Researcher: The target is a DUF3231 family protein from Mesobacillus: MDMENNHVHIKLTTAEIATLWRTYIQNTAVRCFYKYFLQYLQDEEIKSIIKETVVLVETVIGKVETIFEKENFPIPKGFSDKDIDLSAPALYTDLFALSFLYRGGQVIIPQYANTLSRVTRIDIYNFYGVFKQ

The starting design is a 93-residue minibinder: SDEEKLEKLYEILQNFDDKDEEELLEEIEDVLKDYDEDDLPVFNFLDMVEFLFEMFEDMLEDVDDDETRERYKAMKRSMFAFIFNWLKRNLES

Predicted starting complex, target first:
């Protein structure tokens, strides 16, 4: 539905902003850390899973950026390589990367589902609804 | 000030292995108590602190050798440094 043609612009609510903000921060953290991990991972099957995850994460980041830009809302300062402590590159293992992915998914997927009860804009509802599958 | 709070957080993170999780969370929350619910970097930082505590508690639960335990503790410190550096960039702007 084109909200502008009805002379009604529904602004993002405080809850919607906070949820999109969290989504952006979480996905930039995952992108940043997994790109860093890929320099050290050994198992090709695990590397393939992580690469596929990064592609999905990049898509989510881009969609959130587009939403914020259309709303004239500042893009949050997400995680970047500047935040990584490079003094510990030998600590992270294939198993750790997989565990981080699994546990992050255990937190993120229910968060997106719970967000559906708190959003009022149909485009935001649909954005999060895609991930319940 | 934001700079003073970041210095206090840094000190807490340096003493990480010496205190239990509940004590550390209380100290972190006390440092950050003046921020309200609209201070999104702070609330996301606190969410990530809780996530990391839970994640590493689970990972450490099944560890039975000292080398692996110390490796996981070092990973924990590295991950907390990661989220601290992110918070610092967000508060210093």
């Amino acid at each position: 539905m084109d909200m502008e043609n009805n002379h009604v612009h529904i602004k993002l609510t405080t809850a919607e902003i906070a949820t999109l903000w969290r989504t952006y921060i979480q996905n930039t953290a995952v992108r940043c850390f997994y790109k860093y991990f890929l320099q050290y991972l050994q198992d090709e099957e695990i590397k393939s899973i992580i690469k596929e995850t990064v592609v999905l994460v990049e898509t989510v980041i881009g969609k959130v950026e587009t939403i914020f830009e259309k709303e004239n809302f500042p893009i949050p300062k997400g995680f970047s390589d500047k935040d990584i402590d490079l003094s510990a590159p030998a600590l992270y293992t294939d198993l750790f990367a997989l565990s981080f992915l699994y546990r992050g998914g255990q937190v993120i997927i229910p968060q997106y589902a719970n967000t559906l009860s708190r959003v009022t804009r149909i485009d935001i509802y649909n954005f999060y609804g895609v991930f319940k599958q | 000030s934001d700079e003073e709070k970041l210095e206090k957080l840094y000190e807490i993170l340096q003493n990480f292995d010496d205190k239990d999780e509940e004590e550390l969370l209380e100290e972190i929350e006390d440092v950050l108590k003046d921020y309200d619910e609209d201070d999104l970097p702070v609330f996301n930082f606190l969410d990530m602190v809780e996530f990391l505590f839970e994640m590493f508690e689970d990972m450490l639960e099944d560890v039975d050798d000292d080398e692996t335990r110390e490796r996981y503790k070092a990973m924990k410190r590295s991950m907390f440094a990661f989220i601290f550096n992110w918070l610092k960039r967000n508060l210093e702007s």

Where do they meet?

Modeller: Binder helices 3 and 4 lie across a largely hydrophobic surface that includes the target's Trp21, Ile25, Phe33, Phe79, Tyr92, Phe96 and Phe100. Binder Asp58 and Arg89 form salt bridges with target Arg103 and Asp83, respectively. All structures and outcomes here come from computation rather than measurement.

Researcher: For the first step, would you expect the binder mutations Leu40→Pro + Trp86→Tyr to destabilise the complex?

Modeller: Yes, it is likely destabilised. In helix 4, Tyr86 keeps tryptophan's hydrogen bond to the target's Lys77 backbone, but its smaller ring no longer reaches target Trp21 or Ile25. Pro40 loses target Ala18 and may disturb helix 3. The starting design remains the current lead, on which each step builds.

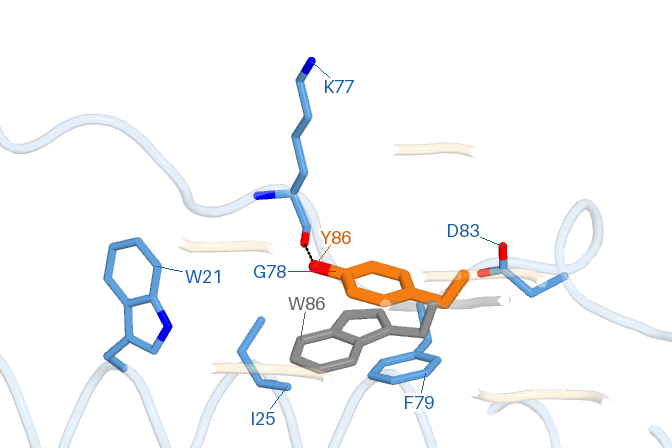
Trp86→Tyr beside target Trp21, Ile25, Lys77 and Phe79, with the old side chain gray, the new one orange and target residues blue. Here and below, any dashes link polar atoms that lie close in one sampled model; the text follows the consensus of the predictions, so the two can differ.

Researcher: Is binding lost with Leu40→Ile + Tyr72→Asp + Ile83→Met?

Modeller: Yes, predicted binding declines sharply. Ile40 keeps target Trp21 but loses Ala18, Met83 still meets target Phe79, and neither residue at binder position 72 makes a lasting contact. Binder Ser78 also loses its hydrogen bond to target Tyr92, but these modest changes hardly explain so large a drop.

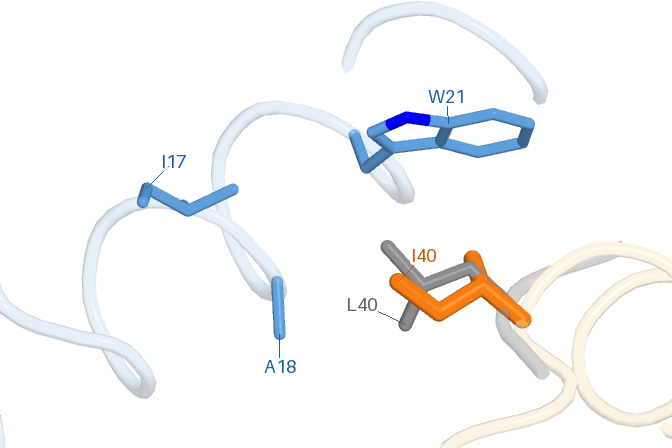
Leu40→Ile beside target Ile17, Ala18 and Trp21.

Researcher: Tell me plainly whether Phe82→Leu + Trp86→Gln helps or harms binding.

Modeller: It is predicted to harm it greatly. Binder Phe82 nestles among target Ala29, Cys32, Phe33, Phe79, Asp83 and Ile84, whereas leucine reaches only Phe33 and Asp83. Gln86 gives up target Trp21, Gly78 and Asp83. Removing both rings probably leaves this part of the site poorly filled.

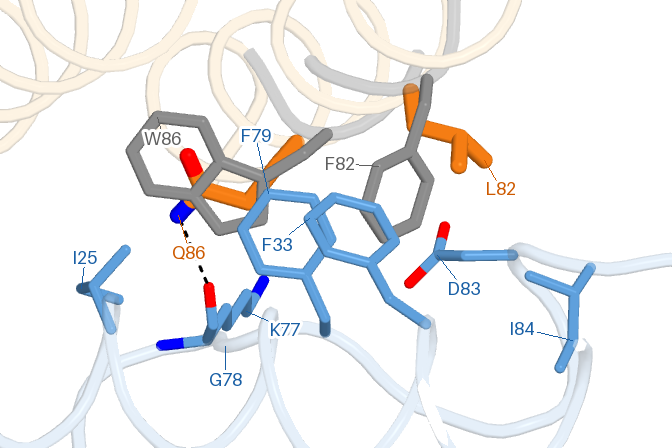
Phe82→Leu and Trp86→Gln among target Ile25, Phe33, Phe79 and Asp83.

Researcher: Would you expect Met55→Ile + Met79→Ala + Trp86→Tyr to destabilise the complex?

Modeller: Yes, likely by a wide margin. Binder Met79 extends from helix 4 into the target's cluster of Phe33, Tyr92, Phe96 and Phe100. Alanine touches only Phe33, probably leaving a cavity. Tyr86 again loses target Trp21 and Ile25, while Ile55 keeps methionine's partners and adds target Gly104.

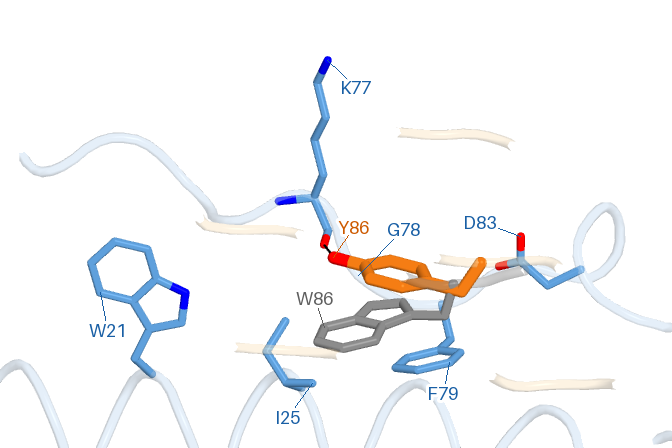
Trp86→Tyr near target Trp21, Ile25, Phe79 and Asp83.

Researcher: Is binding lost with Asp47→Ile + Asp58→Gly?

Modeller: No, predicted binding is gained, and this becomes the current lead. In helix 3, Asp47 only grazes target Arg22, while isoleucine rests against both Arg22 and Ile25, suggesting that this patch suits a nonpolar side chain. Gly58 gives up the salt bridge to target Arg103, and binder Asn44 gains hydrogen bonds to target Trp21 and the Lys77 backbone. Neither mutation can be credited separately.

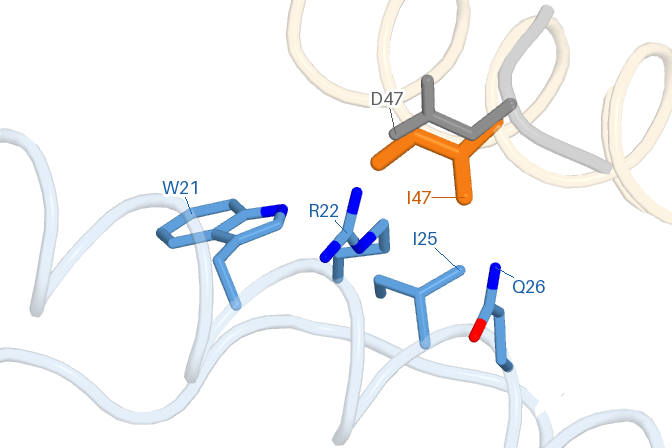
Asp47→Ile beside target Arg22 and Ile25, with the old binder laid onto the new pose.

Researcher: Tell me plainly whether Met55→His + Met59→Asp + Ile83→Tyr helps or harms.

Modeller: It harms predicted binding. His55 keeps target Val107 but loses Phe100, Arg103 and Gly104. Asp59 trades methionine's packing, including that against target Phe96 and Phe100, for a hydrogen bond to Ser99 and a salt bridge to Arg103. Tyr83 still meets target Phe79. The polar links seem a poor substitute for nonpolar coverage.

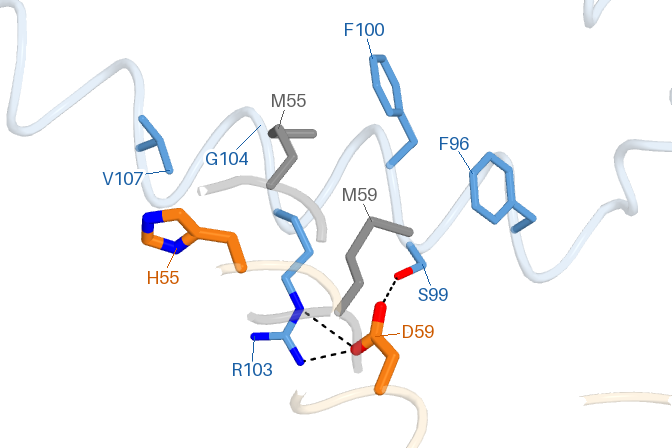
Met55→His and Met59→Asp near target Phe96, Ser99, Phe100 and Arg103.

Researcher: Would Phe51→Tyr + Leu52→Ile + Phe82→Leu destabilise the complex?

Modeller: No, stability likely stays about the same, and the current lead is kept. Tyr51 holds target Gln26, Val30 and Val107 but loses Ile108. Ile52 draws back from target Phe33, while Leu82 keeps target Phe33 and Phe79 but loses Cys32 and Asp83. Binder Met48 now reaches that same Phe33, which may compensate.

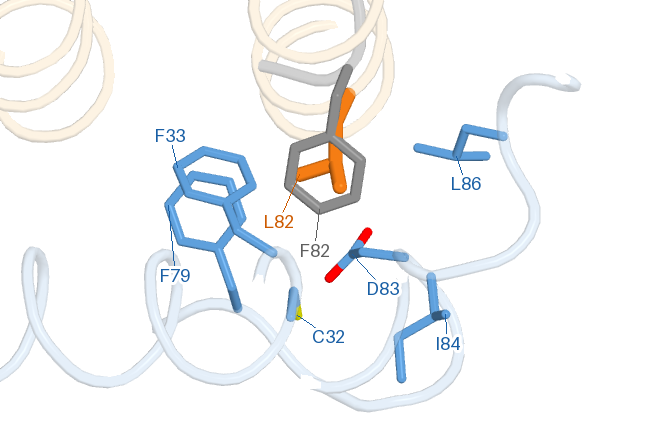
Phe82→Leu among target Cys32, Phe33, Phe79 and Asp83.

Researcher: Is binding lost with Met48→Pro + Phe51→Gln + Leu52→Ala?

Modeller: Yes, modelled binding falls steeply. Met48 spans target Ile25, Gln26, Ala29 and Phe79, of which proline keeps only Phe79. Gln51 merely brushes the patch that phenylalanine covers, and Ala52 loses target Phe33. The middle of helix 3 sheds much of its hydrophobic face, and proline may also distort it.

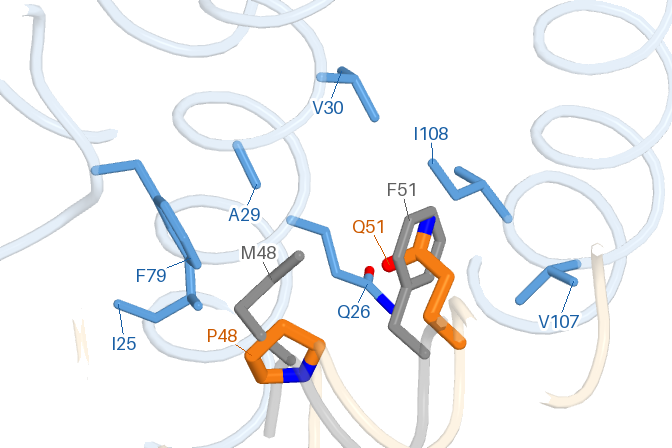
Met48→Pro and Phe51→Gln near target Ile25, Val30, Phe79 and Val107.

Researcher: Plainly, does Phe82→Arg + Trp86→Pro help or harm?

Modeller: It is expected to harm binding badly. Arg82 leaves the pocket lined by target Cys32, Phe33 and Phe79 and only skims Asp85, Ala88 and Leu91, plausibly because burying a charge is costly. Pro86 keeps target Phe79, loses Asp83 and may bend helix 4.

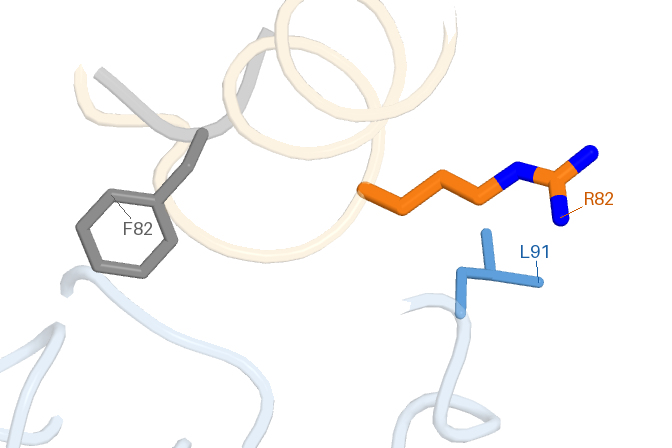
Phe82→Arg near target Leu91, with the old binder laid onto the new pose.

Researcher: Would you expect Glu54→Phe + Ala74→Val to destabilise the complex?

Modeller: No, stability is likely about the same, so the current lead stands. Like glutamate, Phe54 touches target Val107 and hydrogen-bonds to Arg103 through its own backbone. Val74, like alanine, scarcely reaches target Leu91. The added hydrophobic bulk finds no new partner.

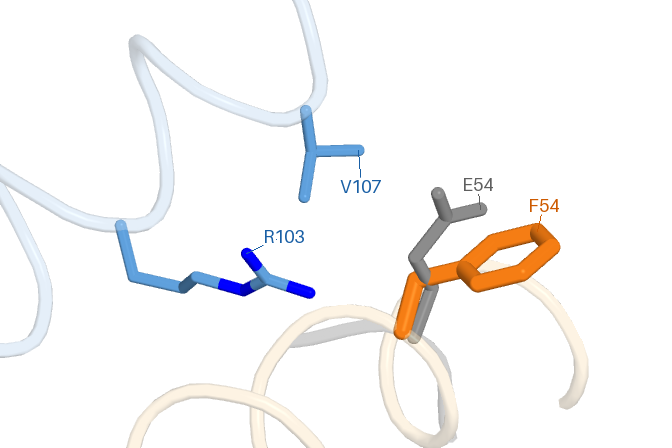
Glu54→Phe beside target Arg103 and Val107.

Researcher: Is binding lost with Phe82→Leu + Ile83→Met?

Modeller: Yes, predicted binding declines. Met83 keeps target Phe79, but Leu82 gives up phenylalanine's pocket contacts and only grazes target Phe33 and Asp85. Leucine packs better in the step with binder Tyr51 and Ile52, so its fit appears to depend on its neighbours.

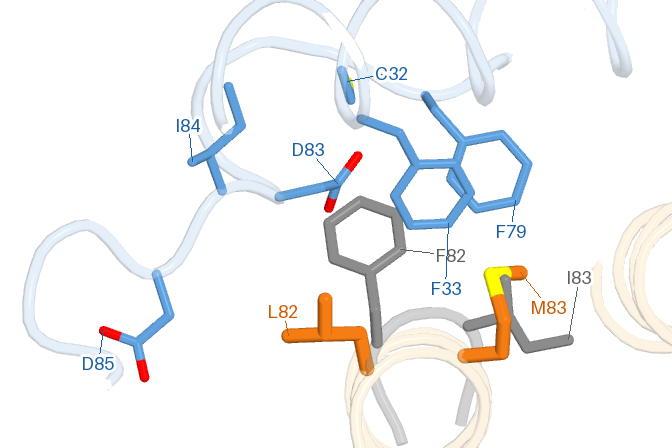
Phe82→Leu and Ile83→Met near target Cys32, Phe33, Phe79 and Asp85.

Researcher: Tell me plainly whether Ile47→Ser + Trp86→Tyr helps or harms.

Modeller: It harms predicted binding severely. Small, polar Ser47 loses target Ile25 and hardly reaches Arg22. Tyr86 keeps target Phe79 and Asp83 and adds Gly78 and a hydrogen bond to the Lys77 backbone, but binder Asn44 and Asn90 lose their bonds to that lysine. Either mutation could contribute.

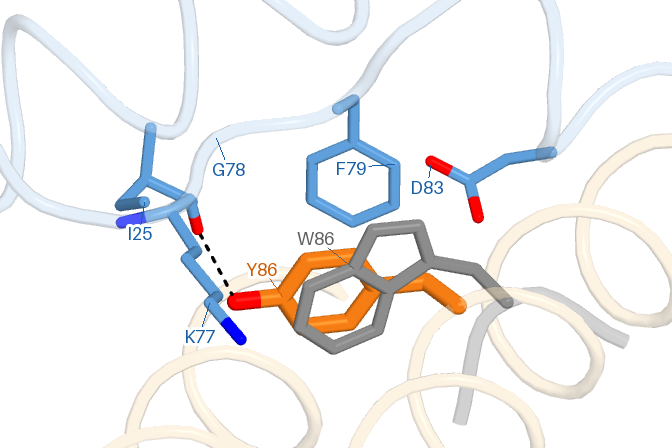
Trp86→Tyr beside target Lys77, Gly78, Phe79 and Asp83.

Researcher: Would Met59→Asp + Ser78→Leu destabilise the complex?

Modeller: Yes, that is likely. Asp59 forms a salt bridge with target Arg103 but abandons Phe96, Ser99 and Phe100. Leu78 lacks serine's hydroxyl, so the hydrogen bond to target Tyr92 goes, with only glancing contacts in return. Each position seems to prefer its original chemistry.

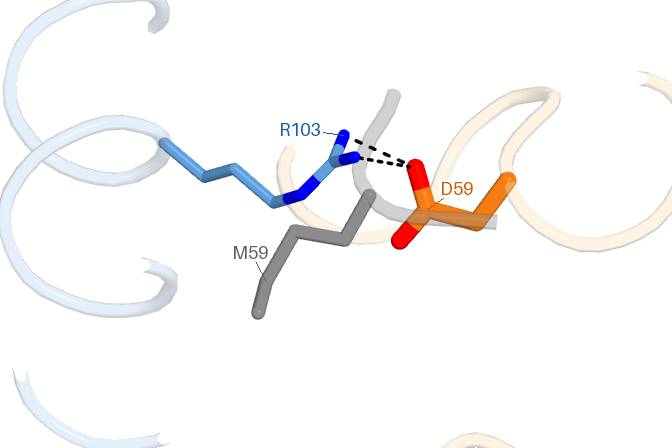
Met59→Asp beside target Arg103, with the old binder laid onto the new pose.

Researcher: Is binding lost with Met59→Phe + Met79→Pro?

Modeller: Yes, computed binding drops heavily. Phe59 keeps most of methionine's partners, losing target Phe100. Pro79 retains target Phe33 but loses Phe37, Tyr92, Phe96 and Phe100. As with alanine here, the aromatic cluster is probably underfilled, and proline may strain helix 4.

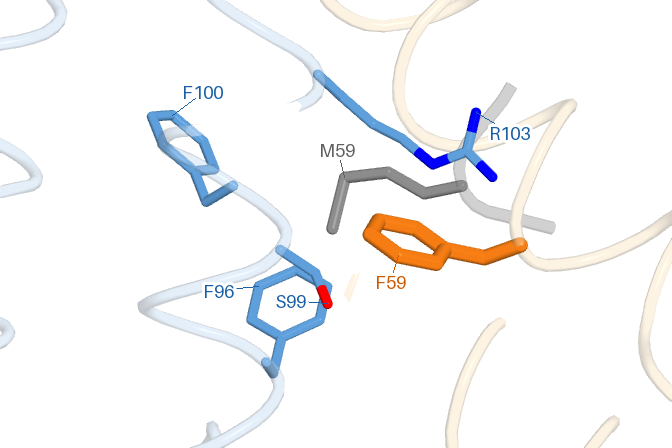
Met59→Phe among target Phe96, Ser99, Phe100 and Arg103.

Researcher: Plainly, does Glu3→Lys + Phe16→Ala + Met75→Ala help or harm?

Modeller: It helps predicted binding, and all three join the current lead. Binder positions 3, in helix 1, and 16, in a loop, make no lasting target contact before or after. Ala75 in helix 4 keeps target Tyr92 and Phe96 but loses Leu91. The contacts do not explain the gain.

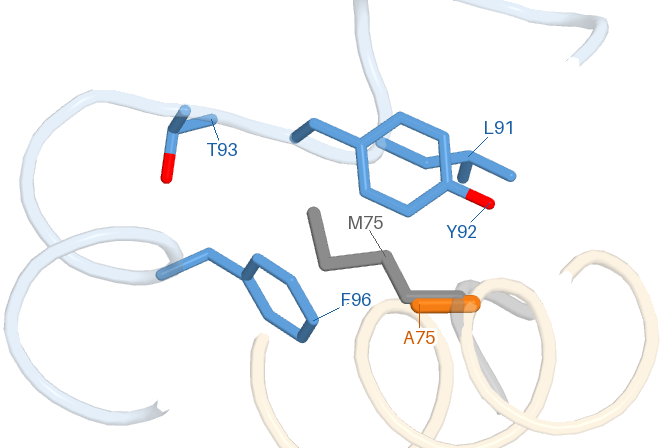
Met75→Ala beside target Leu91, Tyr92 and Phe96.

Researcher: Would you expect Asn44→Tyr + Leu52→Arg to destabilise the complex?

Modeller: Yes, it is likely much less stable. Tyr44 packs more broadly and hydrogen-bonds to target Gln26, but loses asparagine's bonds to target Trp21 and Lys77. It may crowd binder Ile47, which loses target Arg22 and Ile25. Arg52 shifts from target Phe33 to Phe100, bringing a charge into nonpolar surroundings.

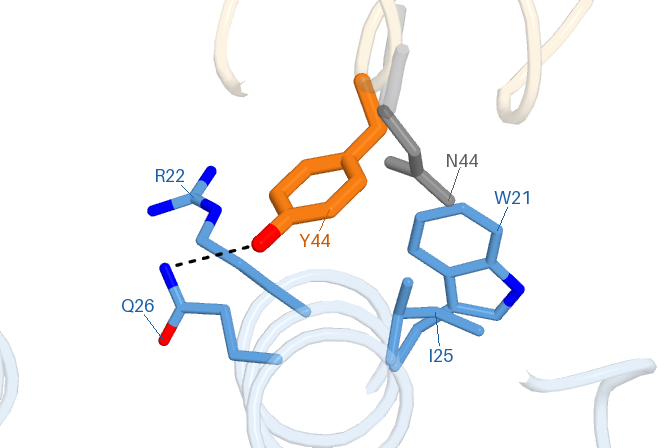
Asn44→Tyr near target Trp21, Arg22, Ile25 and Gln26, with the old binder laid onto the new pose.

Researcher: Is binding lost with Phe51→Met + Met55→Ile?

Modeller: Yes, predicted binding declines. Met51 loses target Val107. Ile55 keeps methionine's packing partners, but the backbone hydrogen bonds from binder positions 54 and 55 to target Arg103 disappear, while binder Gly58 gains one. Both replacements are hydrophobic, so shape probably matters too.

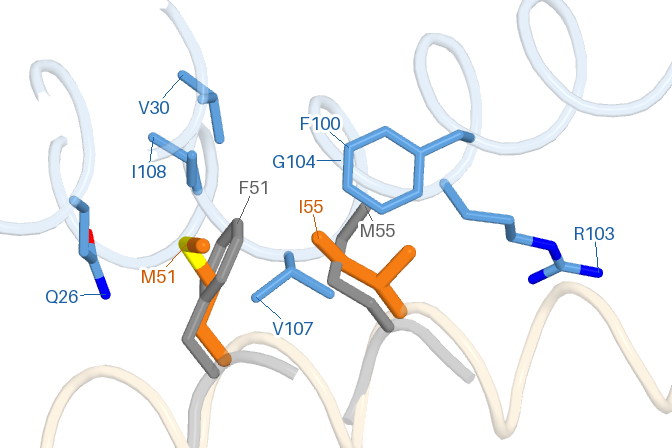
Phe51→Met and Met55→Ile among target Val30, Phe100, Arg103 and Val107.

Researcher: Tell me plainly whether Leu52→Glu + Trp86→Glu + Arg89→Ala helps or harms.

Modeller: It harms modelled binding. Glu52 still touches target Phe33, but sets a charge against a nonpolar ring. Glu86 keeps target Phe79 and gains a salt bridge to Lys82 while losing Gly78 and Asp83. Ala89 gives up the salt bridge to target Asp83. The new charge pair apparently cannot offset these costs.

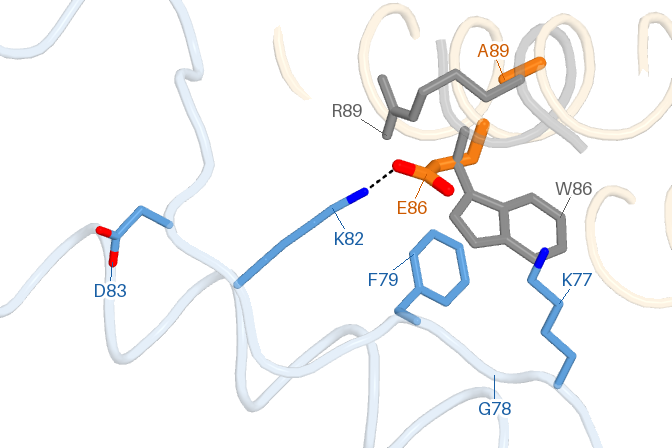
Trp86→Glu and Arg89→Ala near target Gly78, Phe79, Lys82 and Asp83.

Researcher: Which design comes out best overall?

Modeller: The one carrying Glu3→Lys + Phe16→Ala + Asp47→Ile + Asp58→Gly + Met75→Ala. It is predicted to bind better than the start, with a confidently modelled interface. Its sequence is: SDKEKLEKLYEILQNADDKDEEELLEEIEDVLKDYDEDDLPVFNFLIMVEFLFEMFEGMLEDVDDDETRERYKAAKRSMFAFIFNWLKRNLES

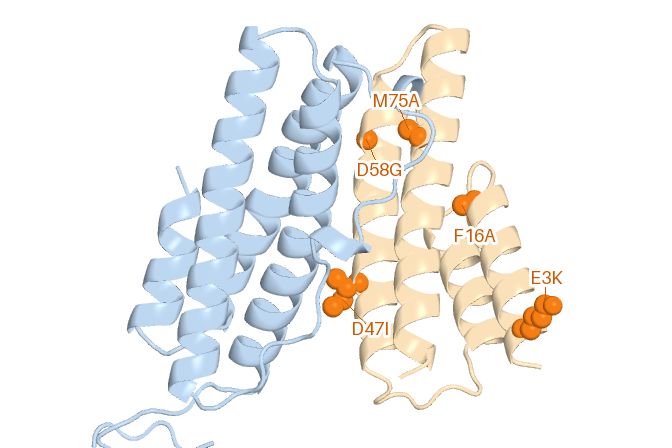
The whole final complex, with the target pale blue, the binder pale orange and side chains that differ from the start as orange spheres.

Researcher: What does this target want from a binder?

Modeller: The predictions favor a closely fitted hydrophobic face across two helices, though each position's role is inferred because the mutations come in groups. On binder helix 3, they favor nonpolar Ile47 and Met48 over target Ile25, an aromatic ring at 51 against target Val30 and Val107, an aliphatic residue at 52 by target Phe33, and flexible methionines at 55 and 59 around target Phe100.

On helix 4, they favor a long nonpolar side chain at 79 for the target's aromatic cluster, phenylalanine at 82, where leucine is only sometimes tolerated, and tryptophan at 86 against target Phe79. The favored polar links join binder Asn44, Ser78 and Arg89 to target Trp21, Tyr92 and Asp83, respectively. Binder positions 58 and 75 can be small.

The predictions go against designs that add prolines to these helices, shrink binder residues 79 or 86, or put charges into the hydrophobic face, even when a new salt bridge forms.